Mutating a nanobody against a bacterial DUF5348 protein

The target was a bacterial DUF5348 domain-containing protein: MQPLLQPLRIPAGWLVQYNNGLYEIDPNPELVPEADGWWIFKEDMLTLWHERHNRLLDVGWYPEGNLEEGHYGLVMYEGDFTGELLYEFKTRDRTVLVAEIERLLWEVSCT

The starting nanobody, numbered sequentially along its chain, was: QVQLQESGGGLVQAGESLRLSCAASGGTISTYTMGWFRQAPGKEREFVASISRLSDYPYAMDFVKGRFTISRDNSKNTLYLQMNSLKPEDTAVYYCAARRGPRRLMDPDEVNYWGQGTQVTVSS

Folding the sequences together gives this model.
């Protein structure tokens, strides 16, 4: 059964550049079959871009497929990955991740 | 622009070990995903090992797994490749590589900055 996408409150100004899935499922190795970790918990989950402020926000799981030792990675760049790294955050907690994503998105939109 | 300079190559006998170093200048290695590639005579440059920017997680090819260990020391701005149990087929020029962004490095086409290379020769 495919998990549902994580609902996010995305303010105006942000565009979805890439969505390979940030799912509403916790990284619990006892609940996620080993064969599914690689496609649920991957490096390229979600990428958002704010055109006006030229900000890239990228979300992934590192290392890909490793639920036991991995973590969500949340980064923000000026422009794209060749630009300045503006922010970096790591957590294993999906609720903390979602709160931090929404906080950053709002902060950029209100600037 | 980061500049990468490899050292530690040389001639060794099969079964011996070498430690390669890659000193970085003009940039901080902790802001890149770093890796090692190699090129044997007459062959394409191939991936050996890399270390993720976000987790220090090593990726390595199966043929070197258990024998080669990639690591980095951010305080010295230096990347390392510990090569144990060397075999003649490990003979190649070894290149340090850096990729911008958080994602893993496994393909030469993903590299933004290359080192100059250091020769490793393993005699039987």
């Amino acid at each position: 059964m495919q998990p549902l996408l994580q609902p996010l409150r995305i303010p105006a100004g942000w565009l979805v550049q890439y969505n390979n899935g940030l799912y509403e499922i916790d990284p619990n190795p006892e609940l996620v079959p080993e064969a599914d970790g690689w496609w649920i918990f991957k490096e390229d989950m979600l990428t958002l871009w704010h055109e006006r402020h030229n900000r890239l926000l990228d979300v992934g799981w590192y290392p890909e497929g490793n639920l036991e030792e991995g973590h969500y990675g949340l980064v923000m760049y000026e422009g794209d990955f060749t630009g300045e790294l503006l922010y970096e955050f790591k957590t294993r907690d999906r609720t903390v991740l979602v709160a931090e994503i929404e906080r950053l998105l709002w902060e950029v939109s209100c600037t | 622009q980061v500049q990468l300079q490899e050292s530690g190559g040389g001639l060794v006998q099969a079964g011996e070990s070498l430690r390669l170093s890659c000193a970085a200048s003009g940039g901080t290695i902790s802001t890149y995903t770093m890796g090692w590639f190699r090129q044997a005579p007459g062959k394409e440059r191939e991936f050996v090992a890399s270390i993720s920017r976000l987790s220090d997680y090593p990726y390595a090819m199966d043929f070197v797994k258990g024998r080669f260990t990639i690591s980095r020391d951010n305080s010295k701005n230096t990347l390392y490749l510990q090569m144990n149990s060397l075999k003649p087929e490990d003979t190649a020029v070894y290149y340090c590589a850096a990729r911008r962004g958080p994602r893993r490095l496994m393909d030469p086409d993903e590299v933004n900055y290359w080192g100059q290379g250091t020769q490793v020769t393993v005699s039987s």

All structures and changes in binding described here were computed, and none was measured in the lab.

1. Were the binder to take on Arg104Lys, the predicted result would be no real change in binding. In CDR3, Arg104 lay against the target's Glu43, hydrogen-bonded to it through the backbone, and formed a salt bridge with the target's Glu64. Lysine reproduced all of this, suggesting that either long, positive side chain suited these acidic loop residues. The starting design remained the incumbent, the best so far.

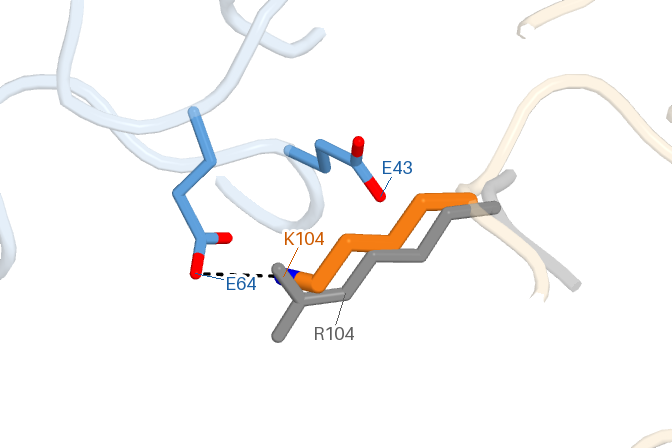
Arg104Lys beside the target's Glu43 and Glu64, with the old side chain in gray, the new one in orange and target residues in blue. These views use one predicted model apiece and draw its polar contacts as dashes; the discussion ignores those that don't recur across predictions.

2. The Leu54Gly variant looked like a worse binder than the incumbent in the prediction. Leu54, in CDR2, rested against the target's strand residues Tyr62 and Glu88 and made a backbone hydrogen bond to its Lys90. The glycine variant could not be placed reliably on the target. Removing the side chain presumably cost nonpolar contact and may also have loosened the loop, so leucine stayed.

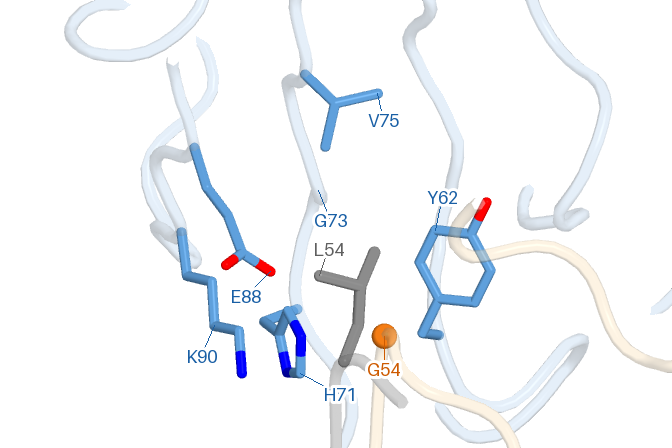
Leu54Gly, with target residues including Tyr62, Val75, Glu88 and Lys90.

3. Arg103Met was a large predicted loss for binding. Arg103, in CDR3, sat against the target's Asp44 and formed a salt bridge with its Asp58. Methionine gave no dependable model of the complex. It offers much of arginine's length without the charge, so the likely problem was leaving those aspartates without a positive partner.

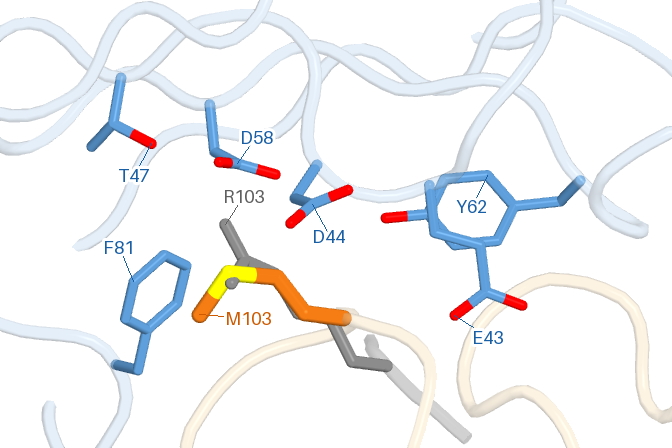
Arg103Met, with target residues including Asp44, Asp58 and Tyr62.

4. Consider Pro102Ala, which worsened predicted binding sharply. The proline ring in CDR3 lay against the target's aromatic Tyr62 and Phe81, whereas the alanine variant's position on the target was uncertain. Alanine has less surface to offer those rings and allows the backbone more freedom, and either could have mattered.

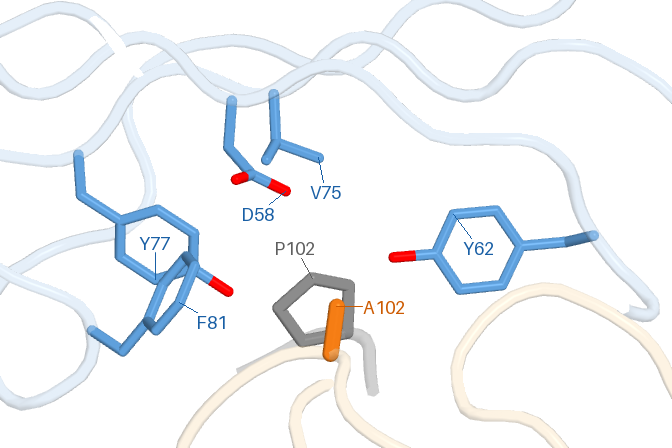
Pro102Ala laid onto the earlier design's pose, with the target's Tyr62, Tyr77 and Phe81.

5. Had the binder taken on Arg103Val, the predicted result would have been a severe loss of binding. No trustworthy arrangement emerged to replace arginine's contacts with the target's Asp44 and Asp58. Valine is short and branched, quite unlike methionine, yet both fared badly, which pointed to the missing charge as the common cause.

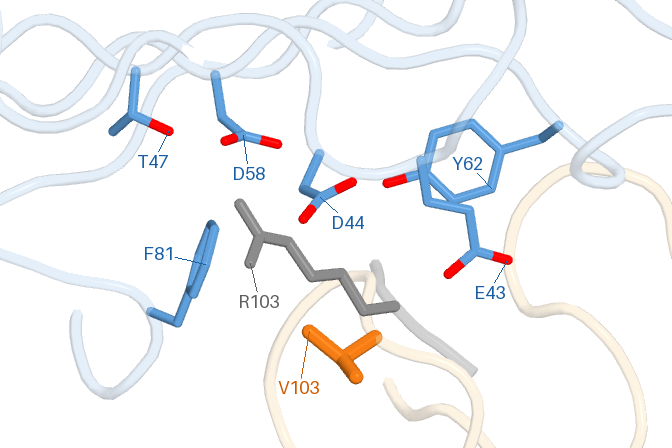
Arg103Val laid onto the earlier design's pose, with the target's Asp44, Asp58 and Tyr62.

6. The Pro102Met variant looked, by computation, like a far worse binder than the incumbent. It gave up proline's fit against the target's Tyr62 and Phe81, and its own docking was unresolved. Methionine usually sits well against aromatic rings, so hydrophobicity alone seemed insufficient here. A long, flexible chain was probably the wrong shape.

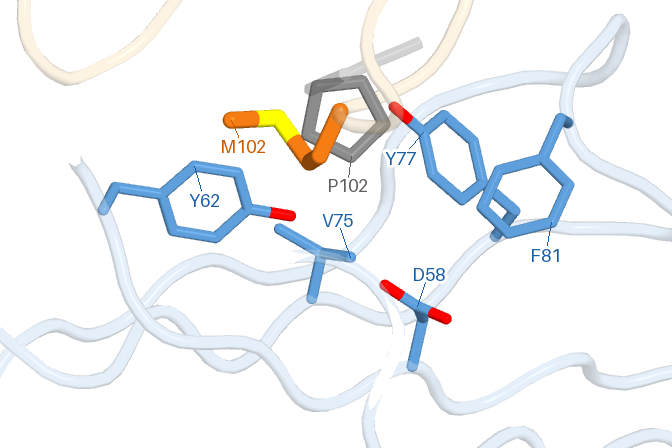
Pro102Met, with target residues including Tyr62, Val75 and Phe81.

7. Arg103Lys was a predicted gain for binding. Arginine had touched the target's Asp44 but formed its salt bridge only with Asp58. Lysine bridged to both aspartates, hydrogen-bonded to the target's Tyr62 and to the backbone of its Glu43, and lay against its Phe81. The compact ammonium group apparently fitted among these partners better than the broad, flat guanidinium. This variant became the incumbent.

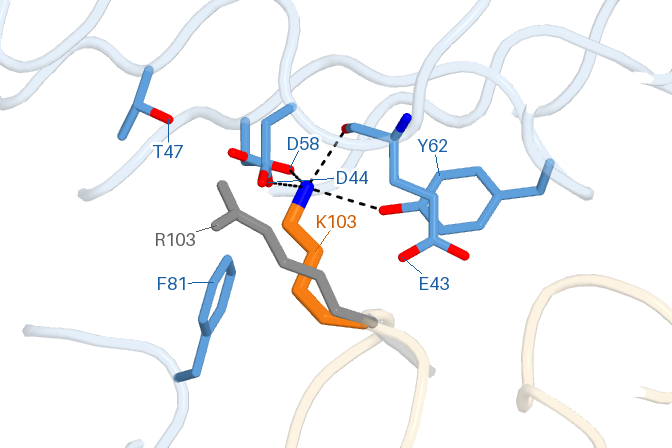
Arg103Lys among the target's Glu43, Asp44, Asp58, Tyr62 and Phe81.

8. Consider Pro102Phe, which weakened modelled binding drastically. In the incumbent, Pro102 nestled among the target's Tyr62, Tyr77 and Phe81. Another aromatic ring might seem a natural companion for them, but the variant had no convincing bound position. The space was probably too tight for phenylalanine, and proline was retained.

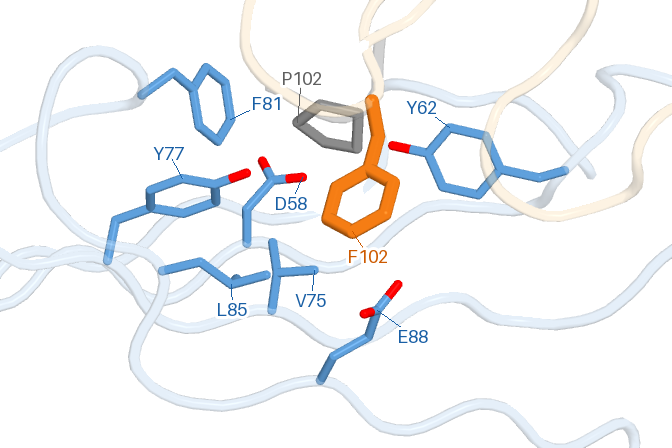
Pro102Phe laid onto the earlier design's pose, with the target's Tyr62, Tyr77 and Phe81.

9. Were the binder to take on Tyr59Arg, the expected result would be a loss of binding. In CDR2, Tyr59 hydrogen-bonded to the target's Glu43 and to the backbone of its Glu64. Arginine formed a salt bridge with Glu43 but lost the link to Glu64. Even beside acidic residues, an added charge seemed a poor exchange for a rigid side chain that connected with both loops, and tyrosine stayed.

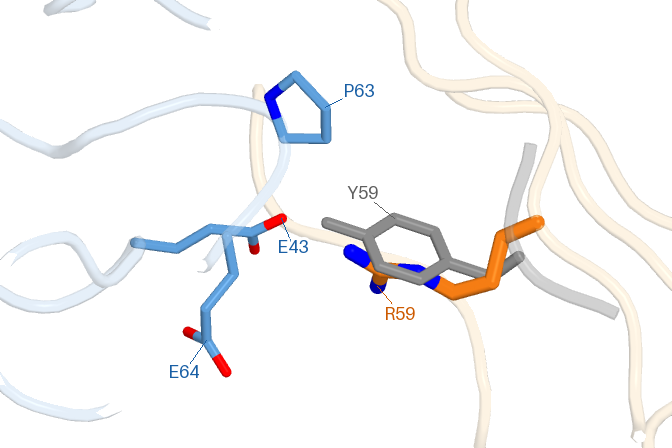
Tyr59Arg near the target's Glu43, Pro63 and Glu64.

10. The Arg100Tyr variant looked like a better binder than the incumbent in the prediction. Arg100, in CDR3, had leaned on the target's loop residue Thr82 and hydrogen-bonded to its backbone. Tyrosine kept the side-by-side contact and gave up the hydrogen bond, so the contacts alone did not explain the gain. Perhaps a flat, less flexible side chain settled more easily against this loop. Tyr100 joined Lys103 in the new incumbent.

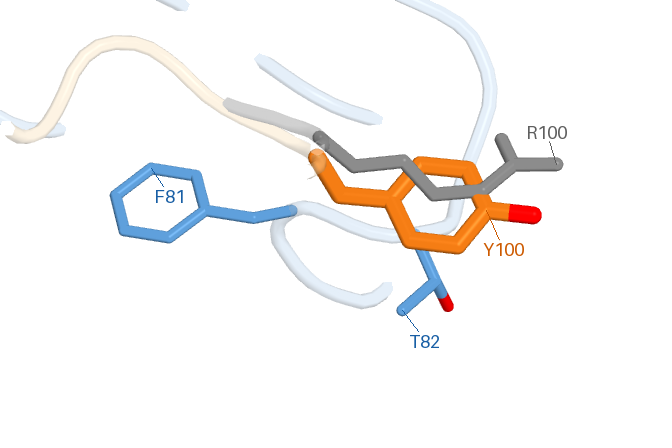
Arg100Tyr beside the target's Phe81 and Thr82.

11. Tyr100Val was a computed loss for binding. Valine still met the target's Thr82, as tyrosine had, and also touched its Phe81. Elsewhere, however, the binder's Leu54 lost contact with the target's Val75, and the binder's Lys103 traded contact with Phe81 for contact with Glu43. The small, branched residue may have shifted how the loops sat, and it was not kept.

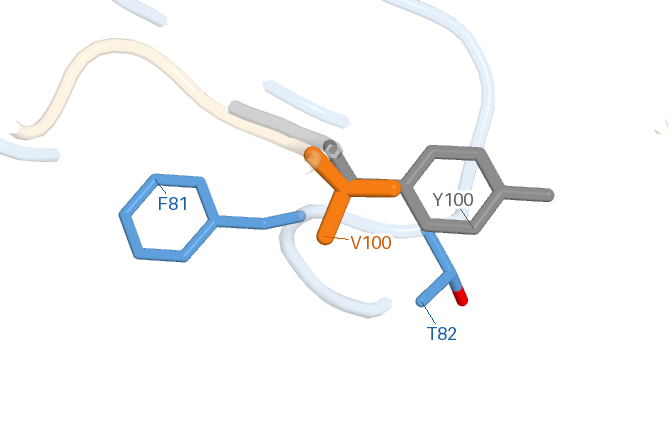
Tyr100Val next to the target's Phe81 and Thr82.

12. Consider Gly101Leu, which greatly worsened predicted binding. Gly101, in CDR3, only grazed the target's Tyr77 and Phe81. Leucine pressed against Phe81, but the binder's Lys103 left that ring and lay against the target's Glu43, while the binder's Arg104 lost its close packing with Glu43. The added side chain seemed to gain its own contact by disturbing its neighbours.

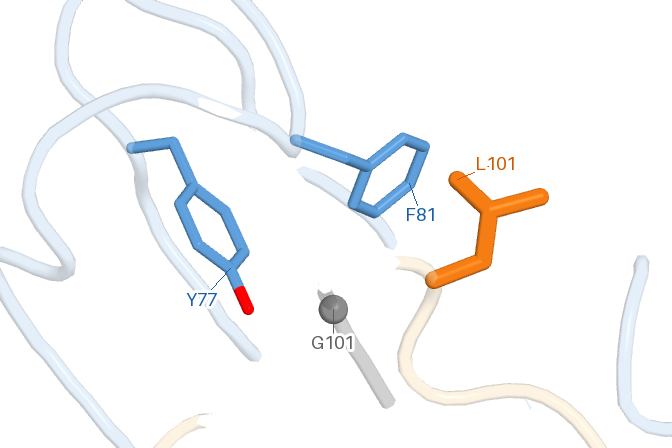
Gly101Leu by the target's Tyr77 and Phe81.

13. Had the binder taken on Tyr100Phe, predicted binding would have been essentially unchanged. Phenylalanine rested on the target's Thr82 just as tyrosine did. Taken with the poorer results for arginine and valine, this suggested that the aromatic ring mattered and the hydroxyl was dispensable. The incumbent kept its tyrosine.

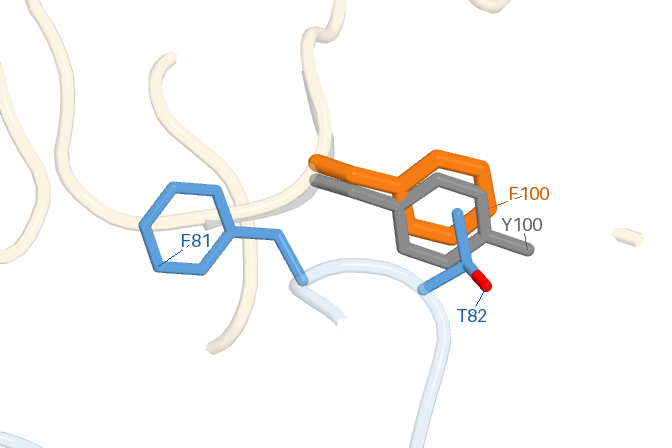
Tyr100Phe with the target's Phe81 and Thr82.

14. The Pro102Val variant looked like neither a better nor a worse binder than the incumbent in the prediction. Valine touched the target's Val75 in place of proline's contacts with Tyr62 and Phe81. It is close to proline in size and also restricts the backbone, which could explain why it was tolerated when alanine, methionine and phenylalanine were not, although those were tried in earlier incumbents. Proline stayed.

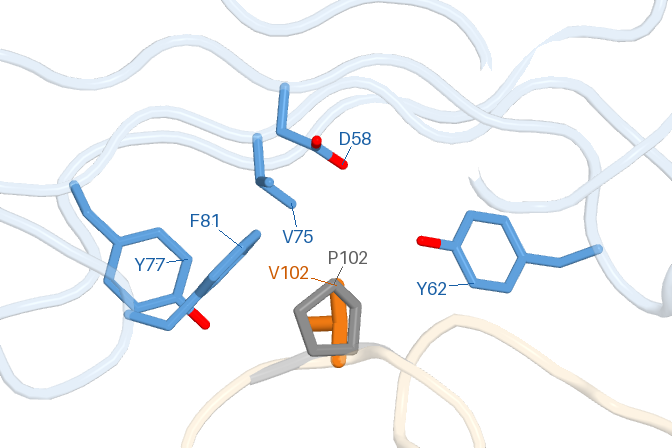
Pro102Val, with target residues including Tyr62, Val75 and Phe81.

15. Gly101Ala was a heavy loss for predicted binding. Where glycine had only brushed the target's Tyr77 and Phe81, alanine sat against Phe81. The binder's Lys103 again lost that ring, this time packing against the target's Tyr62. Since even a methyl group was costly, the loop probably needed either glycine's lack of bulk or a backbone conformation that other residues adopt poorly.

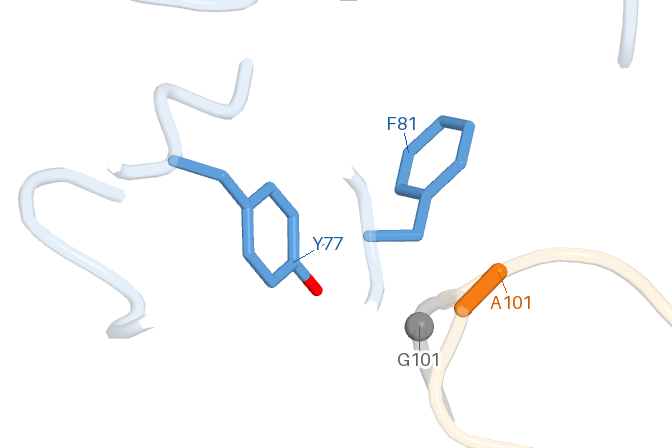
Gly101Ala by the target's Tyr77 and Phe81.

16. Consider the reversion Lys103Arg, which weakened computed binding. Arginine kept the salt bridge to the target's Asp58 and found a hydrogen bond to its Thr47, but merely touched Asp44. It gave up lysine's hydrogen bonds to Tyr62 and the Glu43 backbone, along with the contact with Phe81. The preference seen in step 7 thus held with Tyr100 present, and lysine remained.

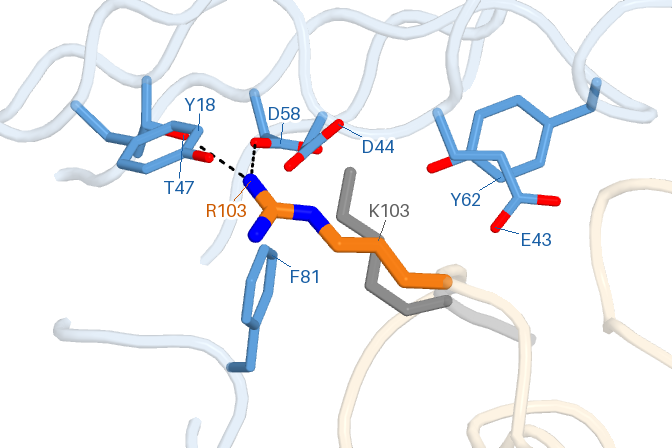
Lys103Arg among the target's Glu43, Asp44, Thr47, Asp58, Tyr62 and Phe81.

17. Were the binder to take on Gly101Asp, the predicted result would be a large loss of binding. Aspartate lay against the target's Phe81, which glycine had scarcely reached. The binder's Lys103 now packed against the target's Glu43 and Asp44 but lost its hydrogen bonds to Tyr62 and the Glu43 backbone, and the binder's Tyr57 lost contact with the target's Glu69. A negative charge near this acidic patch may not have helped, but the similar losses with alanine and leucine suggested that having a side chain at all was the problem.

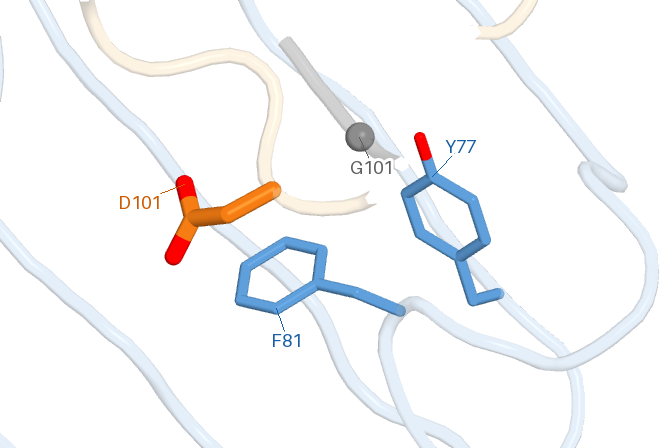
Gly101Asp by the target's Tyr77 and Phe81.

18. The Arg53Pro variant looked like a better binder than the incumbent in the prediction. Arg53, in CDR2, had formed a salt bridge with the target's Glu88, whereas proline made only a glancing contact with its Lys90. New contacts appeared elsewhere, between the binder's Thr31 in CDR1 and the target's Leu85, and between the binder's Ser55 and the target's Pro63. The benefit was probably indirect, with proline stiffening CDR2 or the removal of arginine letting the loops settle closer. This variant became the incumbent.

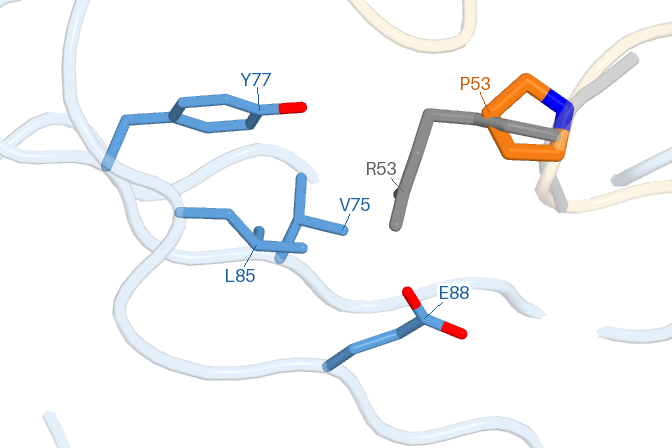
Arg53Pro, with the target's Val75, Tyr77, Leu85 and Glu88.

The best design overall carried Arg53Pro, Arg100Tyr and Arg103Lys. It was predicted to bind far better than the starting nanobody, though its modelled interface was only moderately confident.

Its sequence was: QVQLQESGGGLVQAGESLRLSCAASGGTISTYTMGWFRQAPGKEREFVASISPLSDYPYAMDFVKGRFTISRDNSKNTLYLQMNSLKPEDTAVYYCAARYGPKRLMDPDEVNYWGQGTQVTVSS

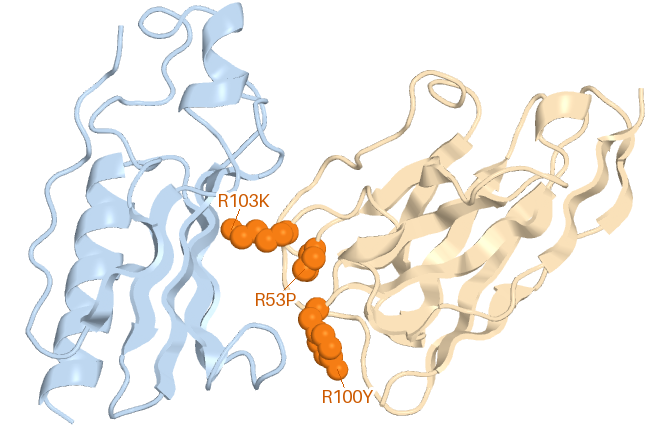
The whole final complex, with the target in pale blue, the binder in pale orange and the side chains that differ from the start as orange spheres.

The predictions favored a binder that met this target's acidic residues with precisely placed positive charges in CDR3. Binder position 103 did best as lysine, reaching the target's Asp44, Asp58 and Tyr62, while arginine was poorer and the uncharged residues tried were far worse. At position 104, either arginine or lysine served the target's Glu43 and Glu64. Around the target's Phe81 and Thr82, shape appeared to matter most, with an aromatic ring preferred at binder position 100, glycine at 101, and a compact proline or valine at 102.

In CDR2, the predictions favored proline at 53, leucine at 54 against the target's Tyr62, Gly73, Val75 and Glu88, and tyrosine at 59 to link its Glu43 and Glu64. The binder's Thr31, Ser55 and Tyr57 also contributed contacts but were never varied. The things to avoid were a side chain at 101, a very small, long or bulky residue at 102, loss of the charge at 103, and removal of the side chain at 54. Nor did the predictions favor salt bridges for their own sake, since arginine formed one at both 53 and 59, and in each case a neutral residue did better.